The target is Replication factor A protein 3 from Sordariomycetes, or possibly one domain of it: MEPISTPRVSGRYIESYINKNVMIVGKVIQVRGTEALIDADGQISINLTAQEHLTPGNACQIIGKVNTDLSIKVLTSKDLGDNVDYNVVQSVVDATQQYREMFVFDN

The starting binder is a nanobody: QWQLVESGGGLVQAGGSLRLSCTASGFTVSEVGMGWYRQTAGNEREWVAFIARHGEPNYADSVKGRFTISRDNAKNTVYLQMNSLKPEDTAVYYCAAFSVRRGKSSWGQGTPVTVSS

Here is the predicted structure of the unmutated complex.
């Protein structure tokens, strides 16, 4: 069985995922109309629909498709509150990226 | 100030090859994502190829196997090697840089490519 998962990314990895679905956790910096800016080891623009409820200052989890300009078109979002350790978030992302490179791409 | 200058465009017969160059100034190409895009009159700009900061390339389906993006860090330049060219590859080709770290992008002026049958 090949695992089908949405890879966890951050700003340092997103460039490898053009046109792919990703999961990203970051701090909501601002929300303006149908666009949000998040900080997840870099500044990433999120193209929102009318269904997202993001709170500036809180963490969020975004699942979406990476556009060719490195913004993300949202599929789903989740508010993670204001008590998220972003260093732990990045460490998990780094670990899963090294694991995926070692086992998923070793063909 | 970030600047990108494309060169290498021109007229080529179908089946031929061209190499486009994109020389950057004001930033280091290995610190950003770099891409090639193309546009015909009256149409939206189409993505062609992208090279990540760490060097991994990605390609649009329409060019896979014919085009290769590469980078020369010593010359601060990104290349697009275009082989087996078809008339439908005729377009103005643009280089772009995207910095997630700074939330910035920059575009070149474009270099025209014409593929005649």
């Amino acid at each position: 069985m090949e695992p089908i998962s949405t890879p966890r990314v951050s700003g340092r990895y997103i460039e490898s995922y053009i046109n792919k679905n990703v999961m990203i956790v970051g701090k909501v910096i601002q929300v303006r109309g149908t666009e949000a800016l998040i900080d997840a080891d870099g500044q990433i623009s999120i193209n929102l629909t009318a269904q997202e409820h993001l709170t500036p200052g809180n963490a969020c989890q975004i699942i979406g498709k990476v556009n060719t300009d490195l913004s993300i078109k949202v599929l789903t979002s989740k508010d993670l509150g204001d008590n998220v350790d972003y260093n732990v978030v990045q460490s998990v992302v780094d670990a899963t990226q090294q694991y995926r490179e070692m086992f998923v791409f070793d063909n | 100030q970030w600047q990108l200058v494309e060169s290498g465009g021109g007229l080529v017969q179908a089946g031929g090859s061209l190499r486009l160059s994109c020389t950057a100034s004001g930033f280091t190409v290995s610190e950003v994502g770099m891409g090639w895009y193309r546009q015909t009159a009256g149409n939206e700009r189409e993505w062609v190829a992208f090279i990540a900061r760490h060097g991994e390339p990605n390609y649009a389906d329409s060019v896979k196997g014919r085009f290769t993006i590469s980078r020369d860090n010593a010359k601060n330049t990104v290349y697009l090697q275009m082989n087996s060219l078809k008339p439908e590859d005729t377009a103005v080709y643009y280089c772009a840089a995207f910095s997630v770290r700074r939330g910035k992008s920059s575009w070149g002026q474009g270099t025209p490519v014409t593929v005649s049958s």

The site includes the target's helical Glu15, loop residues Gly11, Ile18, Thr68 and Asp69, and strand residues Gln43, Ile44 and Leu70. The nanobody meets it with two loops, CDR2 and CDR3, and part of its framework. Numbering runs sequentially along each chain, without an antibody scheme.

All structures and outcomes here come from computer modelling of the interface, not from measurement. Each trial mutates the best design so far, called the reference.

What happens with E56A and S105K?

Prediction: Computed binding goes down. In the reference, the binder's Glu56 in CDR2 hydrogen bonds to target Ser16, while Ser105 in CDR3 has no stable partner. An alanine side chain cannot make that bond, which may matter, but the variant's placement is uncertain and the two mutations cannot be separated.

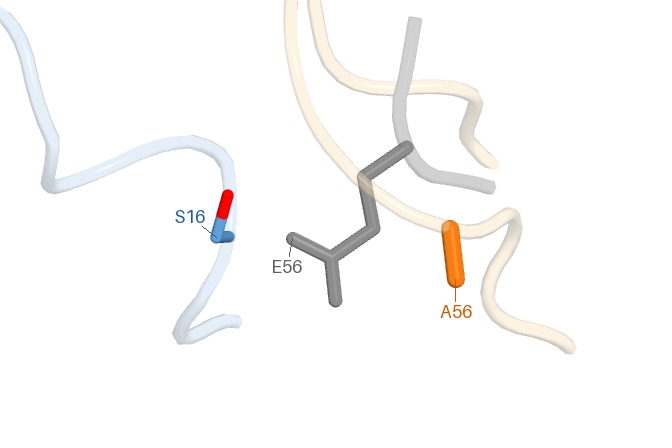
E56A beside target Ser16, with the old side chain in gray, the new one in orange and the target in blue. Dashes in these pictures mark polar contacts in a single prediction; a bond that most other predictions lack is treated as absent in the text.

What do F98V and V100L do in CDR3?

Prediction: The pair comes out far behind, with no reliable docking position. The binder's Phe98 normally rests against target Asp69 and Leu70, and its Val100 fits against target Gly11, Gly42, Ile44 and Leu70. Both replacements are still hydrophobic, so size and shape probably matter here too.

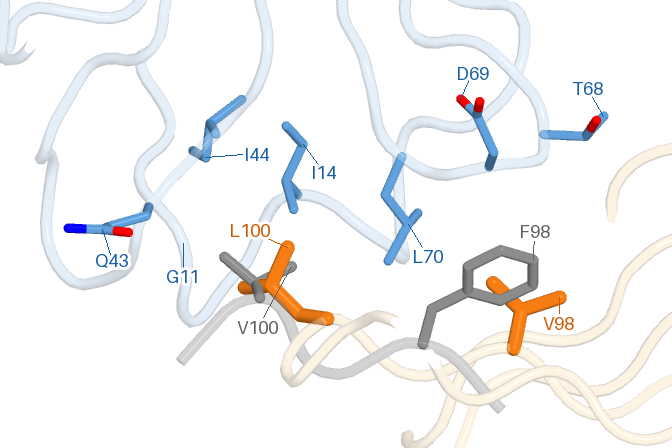
V100L and F98V among target Gly11, Ile14, Gln43, Ile44, Asp69 and Leu70.

How does G33A fare with N58Q?

Prediction: Computed binding stays about level. Ala33 in CDR1 settles against target Glu15, and the longer Gln58 in CDR2 reaches target Ile18 and hydrogen bonds to the Glu15 backbone. Meanwhile the binder's Arg53 and Glu56 each lose a hydrogen bond, and its Phe98 leaves target Leu70. Gains and losses may cancel, and the reference stays.

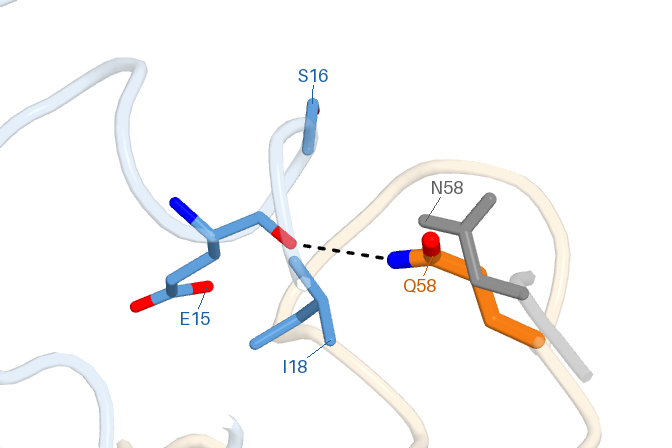
N58Q with target Glu15, Ser16 and Ile18.

What about N58E alone?

Prediction: Computed binding goes down sharply. The binder's Asn58 only grazes target Glu15 and Ser16, yet with glutamate there the complex cannot be modelled with confidence. A negative charge near target Glu15 could be unfavorable, at least in this version of the interface.

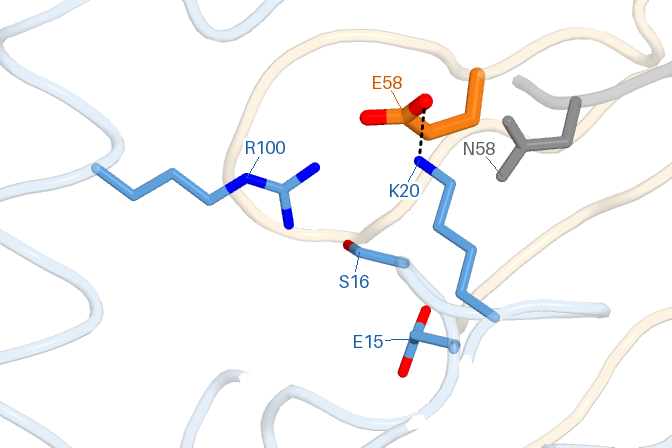
N58E with target Glu15, Ser16, Lys20 and Arg100.

Does H54N in CDR2 make a difference?

Prediction: It comes out ahead, and Asn54 joins the reference. Histidine and the smaller asparagine both just brush target Ser16, and the binder's Val100 loses its packing against target Leu70. These contacts do not explain the gain.

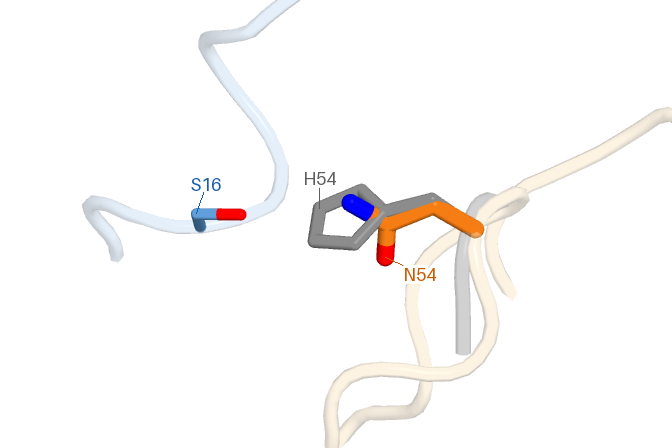
H54N next to target Ser16.

What does G33A do by itself?

Prediction: This variant falls far behind. The added methyl group lies against target Glu15, which glycine hardly reached, and the binder's Val100 regains target Leu70. Nothing in those contacts accounts for the drop, a reminder that more contact need not mean better predicted binding.

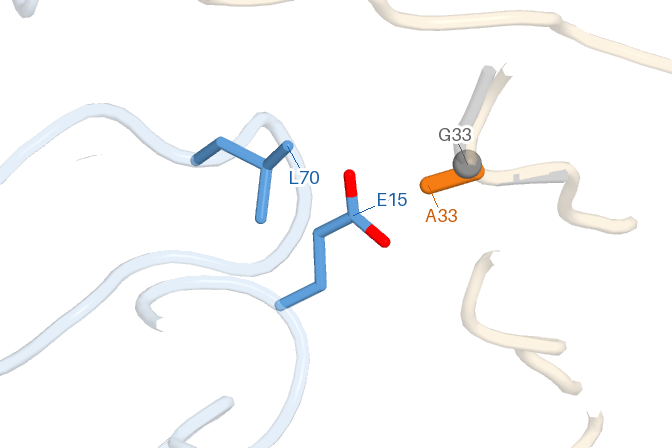
G33A with target Glu15 and Leu70.

How do two larger aromatics, N54F and F98W, fare?

Prediction: Computed binding goes down steeply, and no dependable arrangement emerges. The binder's Asn54 was only skimming target Ser16, whereas its Phe98 lay against target Asp69 and Leu70. Tryptophan may be too bulky there, though the phenylalanine at position 54 could also be responsible.

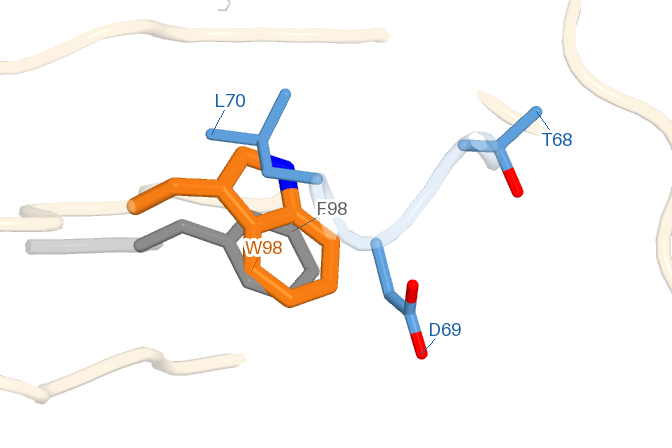
F98W beside target Thr68, Asp69 and Leu70.

What if F50Y and G103Y add two tyrosines?

Prediction: The design lands far behind, without a clear position on the target. The binder's Phe50 sits against target Glu15, Ile18 and Leu70, a largely hydrophobic spot where an added hydroxyl might lack a partner. Its Gly103 scarcely meets target Gln43, but replacing a flexible glycine could reshape CDR3.

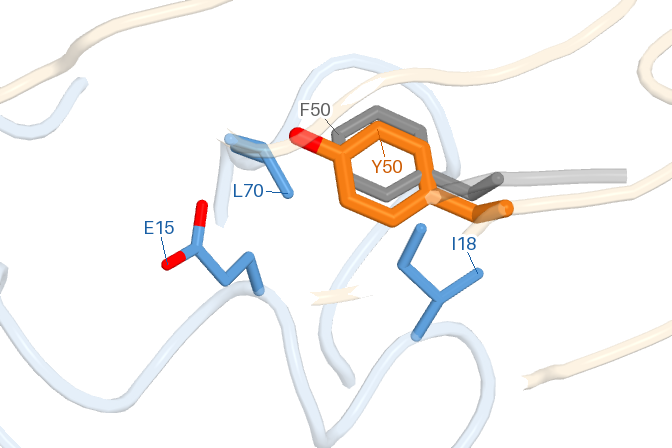
F50Y among target Glu15, Ile18 and Leu70.

What follows from V100S and R101Y?

Prediction: Computed binding drops a long way. The binder's Ser100 keeps the backbone-to-backbone hydrogen bond with target Gln43 but loses valine's packing against target Gly11 and Gly42. Its Tyr101, like the arginine before it, makes only glancing contact. Lost packing is the likelier cause, although this pair cannot prove it.

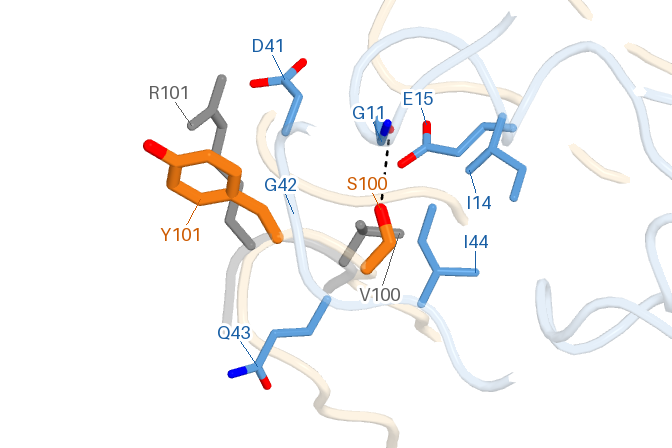
V100S and R101Y with target Gly11, Asp41, Gly42, Gln43 and Ile44.

How does N58E behave now that the binder carries Asn54?

Prediction: It comes out far behind again. The binder's Asn58 has only a faint contact with target Ser16 to lose, and the variant cannot be placed reliably. That suggests the added charge is the difficulty in this background.

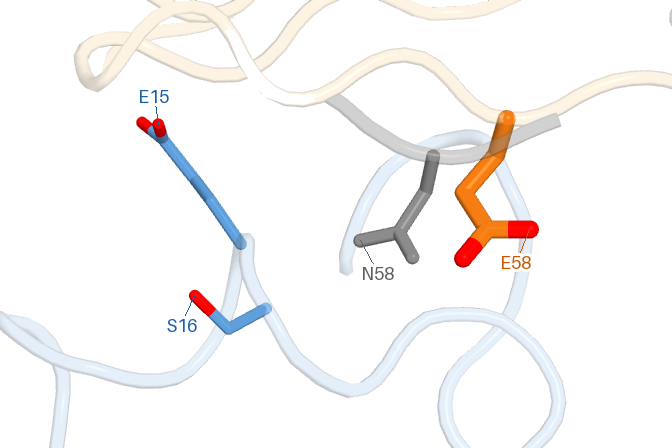
N58E near target Glu15 and Ser16.

And N54S?

Prediction: Computed binding is essentially unchanged, so the reference keeps Asn54. Serine brushes target Ser16 just as asparagine does. Either small polar side chain seems acceptable at this edge of the interface.

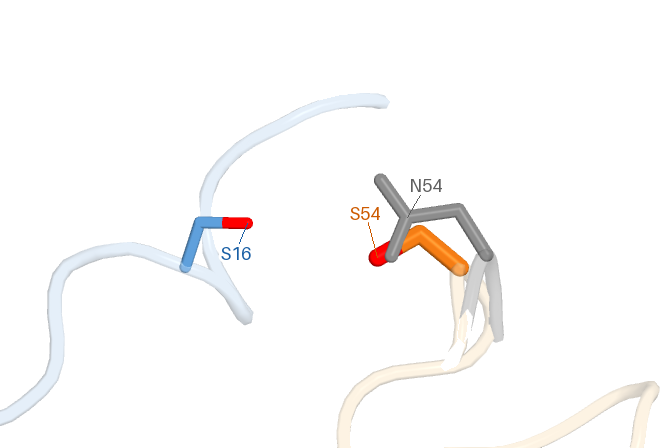
N54S beside target Ser16.

What is the effect of V100N?

Prediction: Computed binding goes down heavily, leaving the docking uncertain. The binder's Val100 presses against target Gly11 and Gly42 while its backbone pairs with target Gln43. Asparagine is similar in size but polar, and lacks valine's strand-favoring branch near the backbone. This single mutation suggests that valine's shape or hydrophobicity matters.

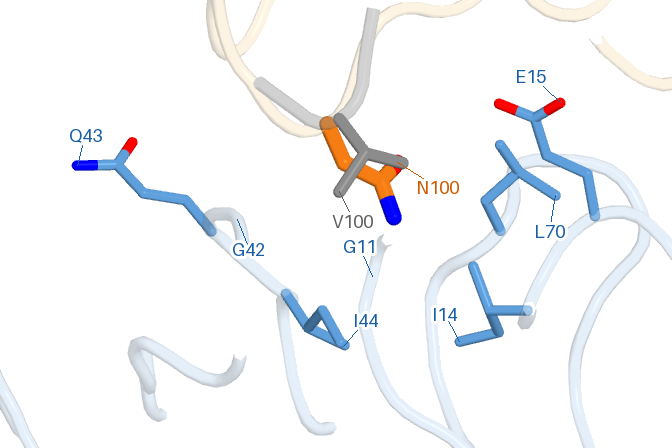
V100N among target Gly11, Ile14, Gly42, Gln43, Ile44 and Leu70.

Where do F50H and R101L leave the design?

Prediction: Far behind the reference, with no trustworthy model of the complex. Histidine puts a smaller, more polar ring where the binder's Phe50 met target Glu15, Ile18 and Leu70. The binder's Arg101 only skirted target Gly42 and Gln43, so suspicion leans toward position 50, though both changed.

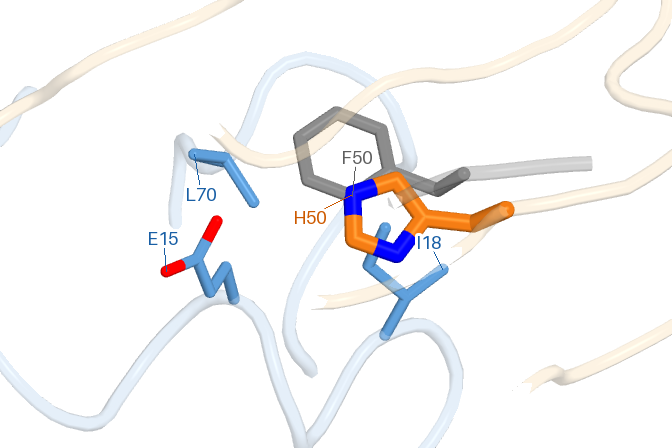
F50H with target Glu15, Ile18 and Leu70.

What does a positive charge do, as in F50K?

Prediction: It sends computed binding far down, and the nanobody finds no convincing placement. Lysine might in principle pair with target Glu15, but it removes the ring that also covers target Ile18 and Leu70. With nothing else mutated, this points to a need for hydrophobic packing at binder position 50.

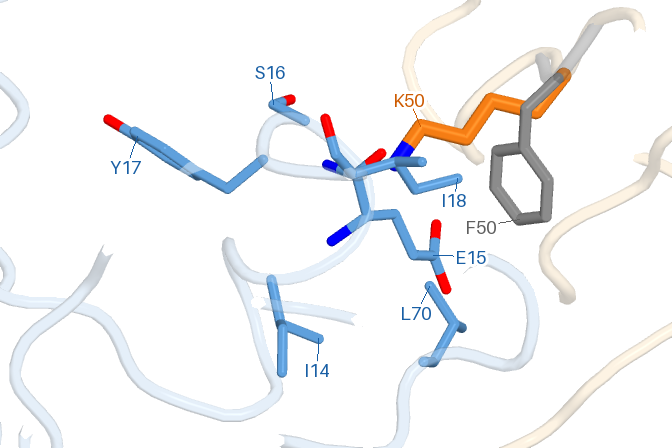
F50K laid onto the reference's pose, with target Glu15, Ile18, Leu70 and their neighbors.

How about E56Y with F98D?

Prediction: The pair trails by a wide margin, its binding geometry unresolved. The binder gives up Glu56, which hydrogen bonds to target Ser16 and forms a salt bridge with target Arg100. It also puts an acid where its Phe98 lay against the acidic target Asp69. Either change could be costly.

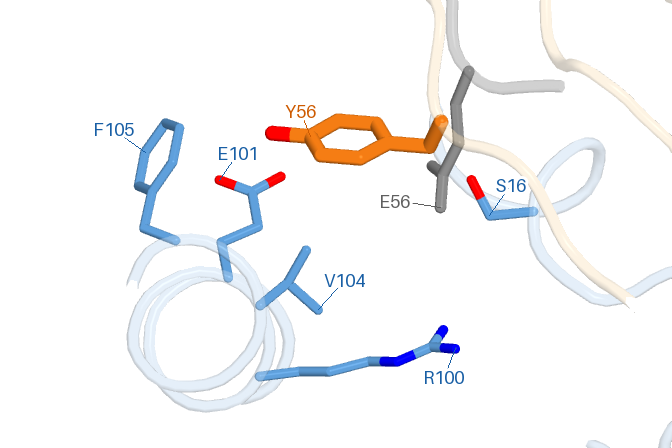
E56Y with target Ser16, Arg100, Glu101, Val104 and Phe105.

What happens when G33A is combined with S105K?

Prediction: Computed binding goes up, and both mutations enter the reference. The binder's Ala33 rests on target Glu15, while its Lys105 lies against target Asp69 and forms a salt bridge that serine could not offer. Elsewhere, binder Asn58 gains target Ile18, binder Val100 gains target Ile44, and binder Tyr37 shifts its hydrogen bond from the backbone of target Thr68 to the side chain.

G33A alone fell far behind this same reference, so Lys105 makes the difference, plausibly through its charge pairing. Whether it needs Ala33 is untested, and S105K came out behind when paired with E56A.

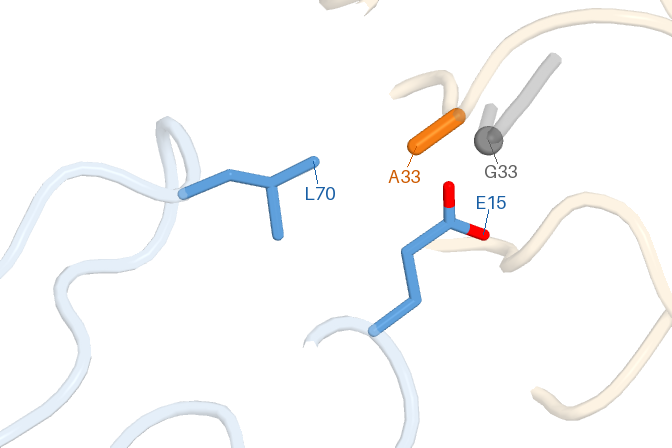
G33A near target Glu15 and Leu70.

What does N58E do alongside R102L?

Prediction: The pair comes out ahead and is carried into the reference. The binder's Glu58 leans on target Ile18 as asparagine did, and its Leu102 grazes target Gln43 as arginine did, so the contacts offer no clear reason. N58E fell far behind twice before. The packing against Ile18 gained in the previous trial may now accommodate it, or R102L may supply the benefit.

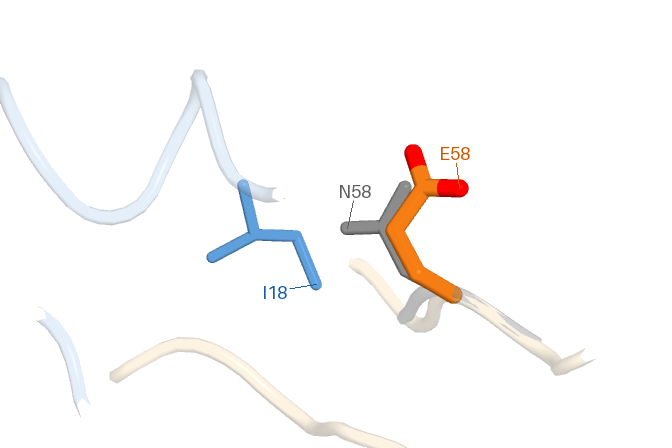
N58E beside target Ile18.

How do F50M and V100S fare together?

Prediction: Computed binding goes down markedly. The binder's Met50 keeps target Ile18 and Leu70 but loses Glu15, and its Glu58 comes away from target Ile18. Binder Ser100 and Arg53 both gain hydrogen bonds to the backbone of target Gly11, but valine's packing against target Gly11, Ile14, Ile44 and Leu70 is gone. The new polar bonds apparently cannot replace the lost packing.

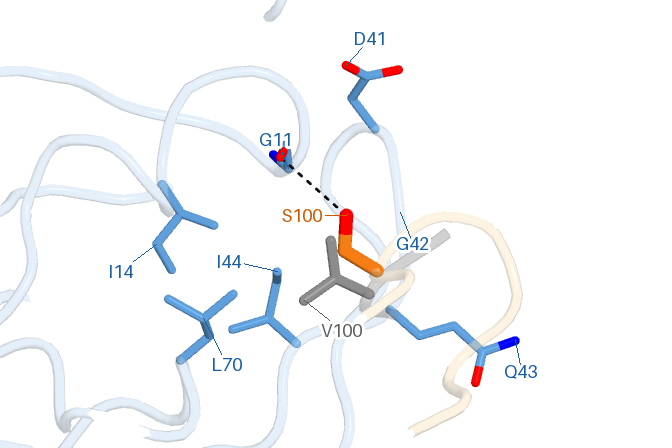
V100S among target Gly11, Ile14, Gln43, Ile44 and Leu70.

What about F50T with R53I?

Prediction: This variant comes out far behind and has no well-defined position. Threonine offers much less surface than the binder's Phe50, and isoleucine cannot reproduce the salt bridge from binder Arg53 to target Glu15. Both losses are plausible causes, and their shares are unknown.

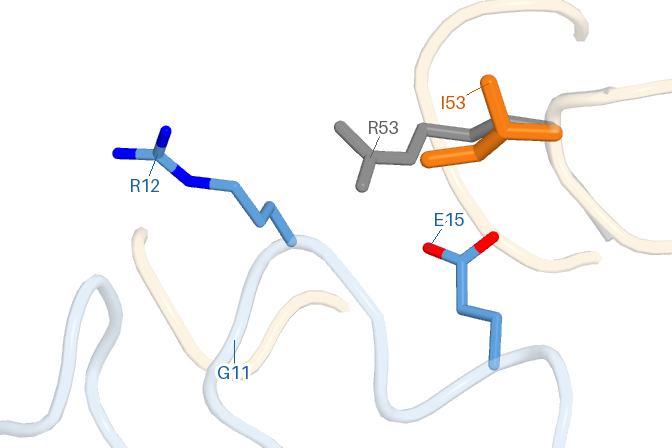
R53I laid onto the reference's pose, with target Gly11, Arg12 and Glu15.

The best design overall carries G33A, H54N, N58E, R102L and S105K. It comes out far ahead of the start in the prediction, with a confidently modelled interface.

Its sequence is: QWQLVESGGGLVQAGGSLRLSCTASGFTVSEVAMGWYRQTAGNEREWVAFIARNGEPEYADSVKGRFTISRDNAKNTVYLQMNSLKPEDTAVYYCAAFSVRLGKKSWGQGTPVTVSS

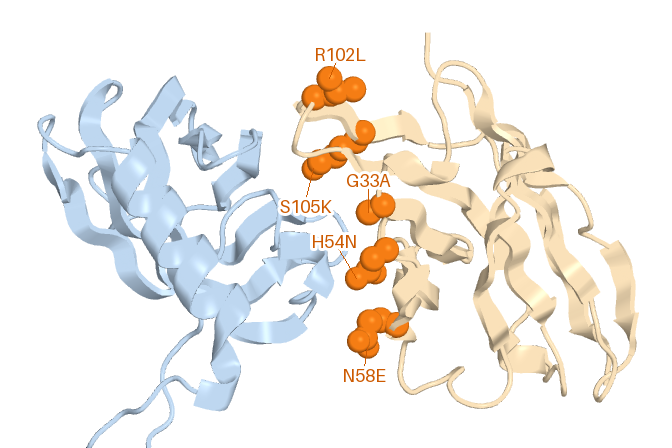
The whole final complex, with the target in pale blue, the binder in pale orange and side chains that differ from the start as orange spheres.

The predictions favor a binder that keeps its hydrophobic center: Phe50 against target Glu15, Ile18 and Leu70, and Val100 against target Gly11, Ile14, Ile44 and Leu70, with its backbone paired to target Gln43. Single mutations support both choices. The binder's Phe98 also looks worth keeping, though it was only changed in pairs. Its framework Tyr37 and Trp47 contact target Thr68 and were never varied.

Around that center, the predictions favor positive side chains facing the target's acids, with binder Arg53 at Glu15 and binder Lys105 at Asp69, plus a small polar residue at binder position 54. The binder's Ala33 and Glu58 belong with their accompanying mutations, since each lowered computed binding when introduced alone. The changes to avoid, on these predictions, are polar or charged replacements for the binder's Phe50 and Val100, and probably any resizing of its hydrophobic center.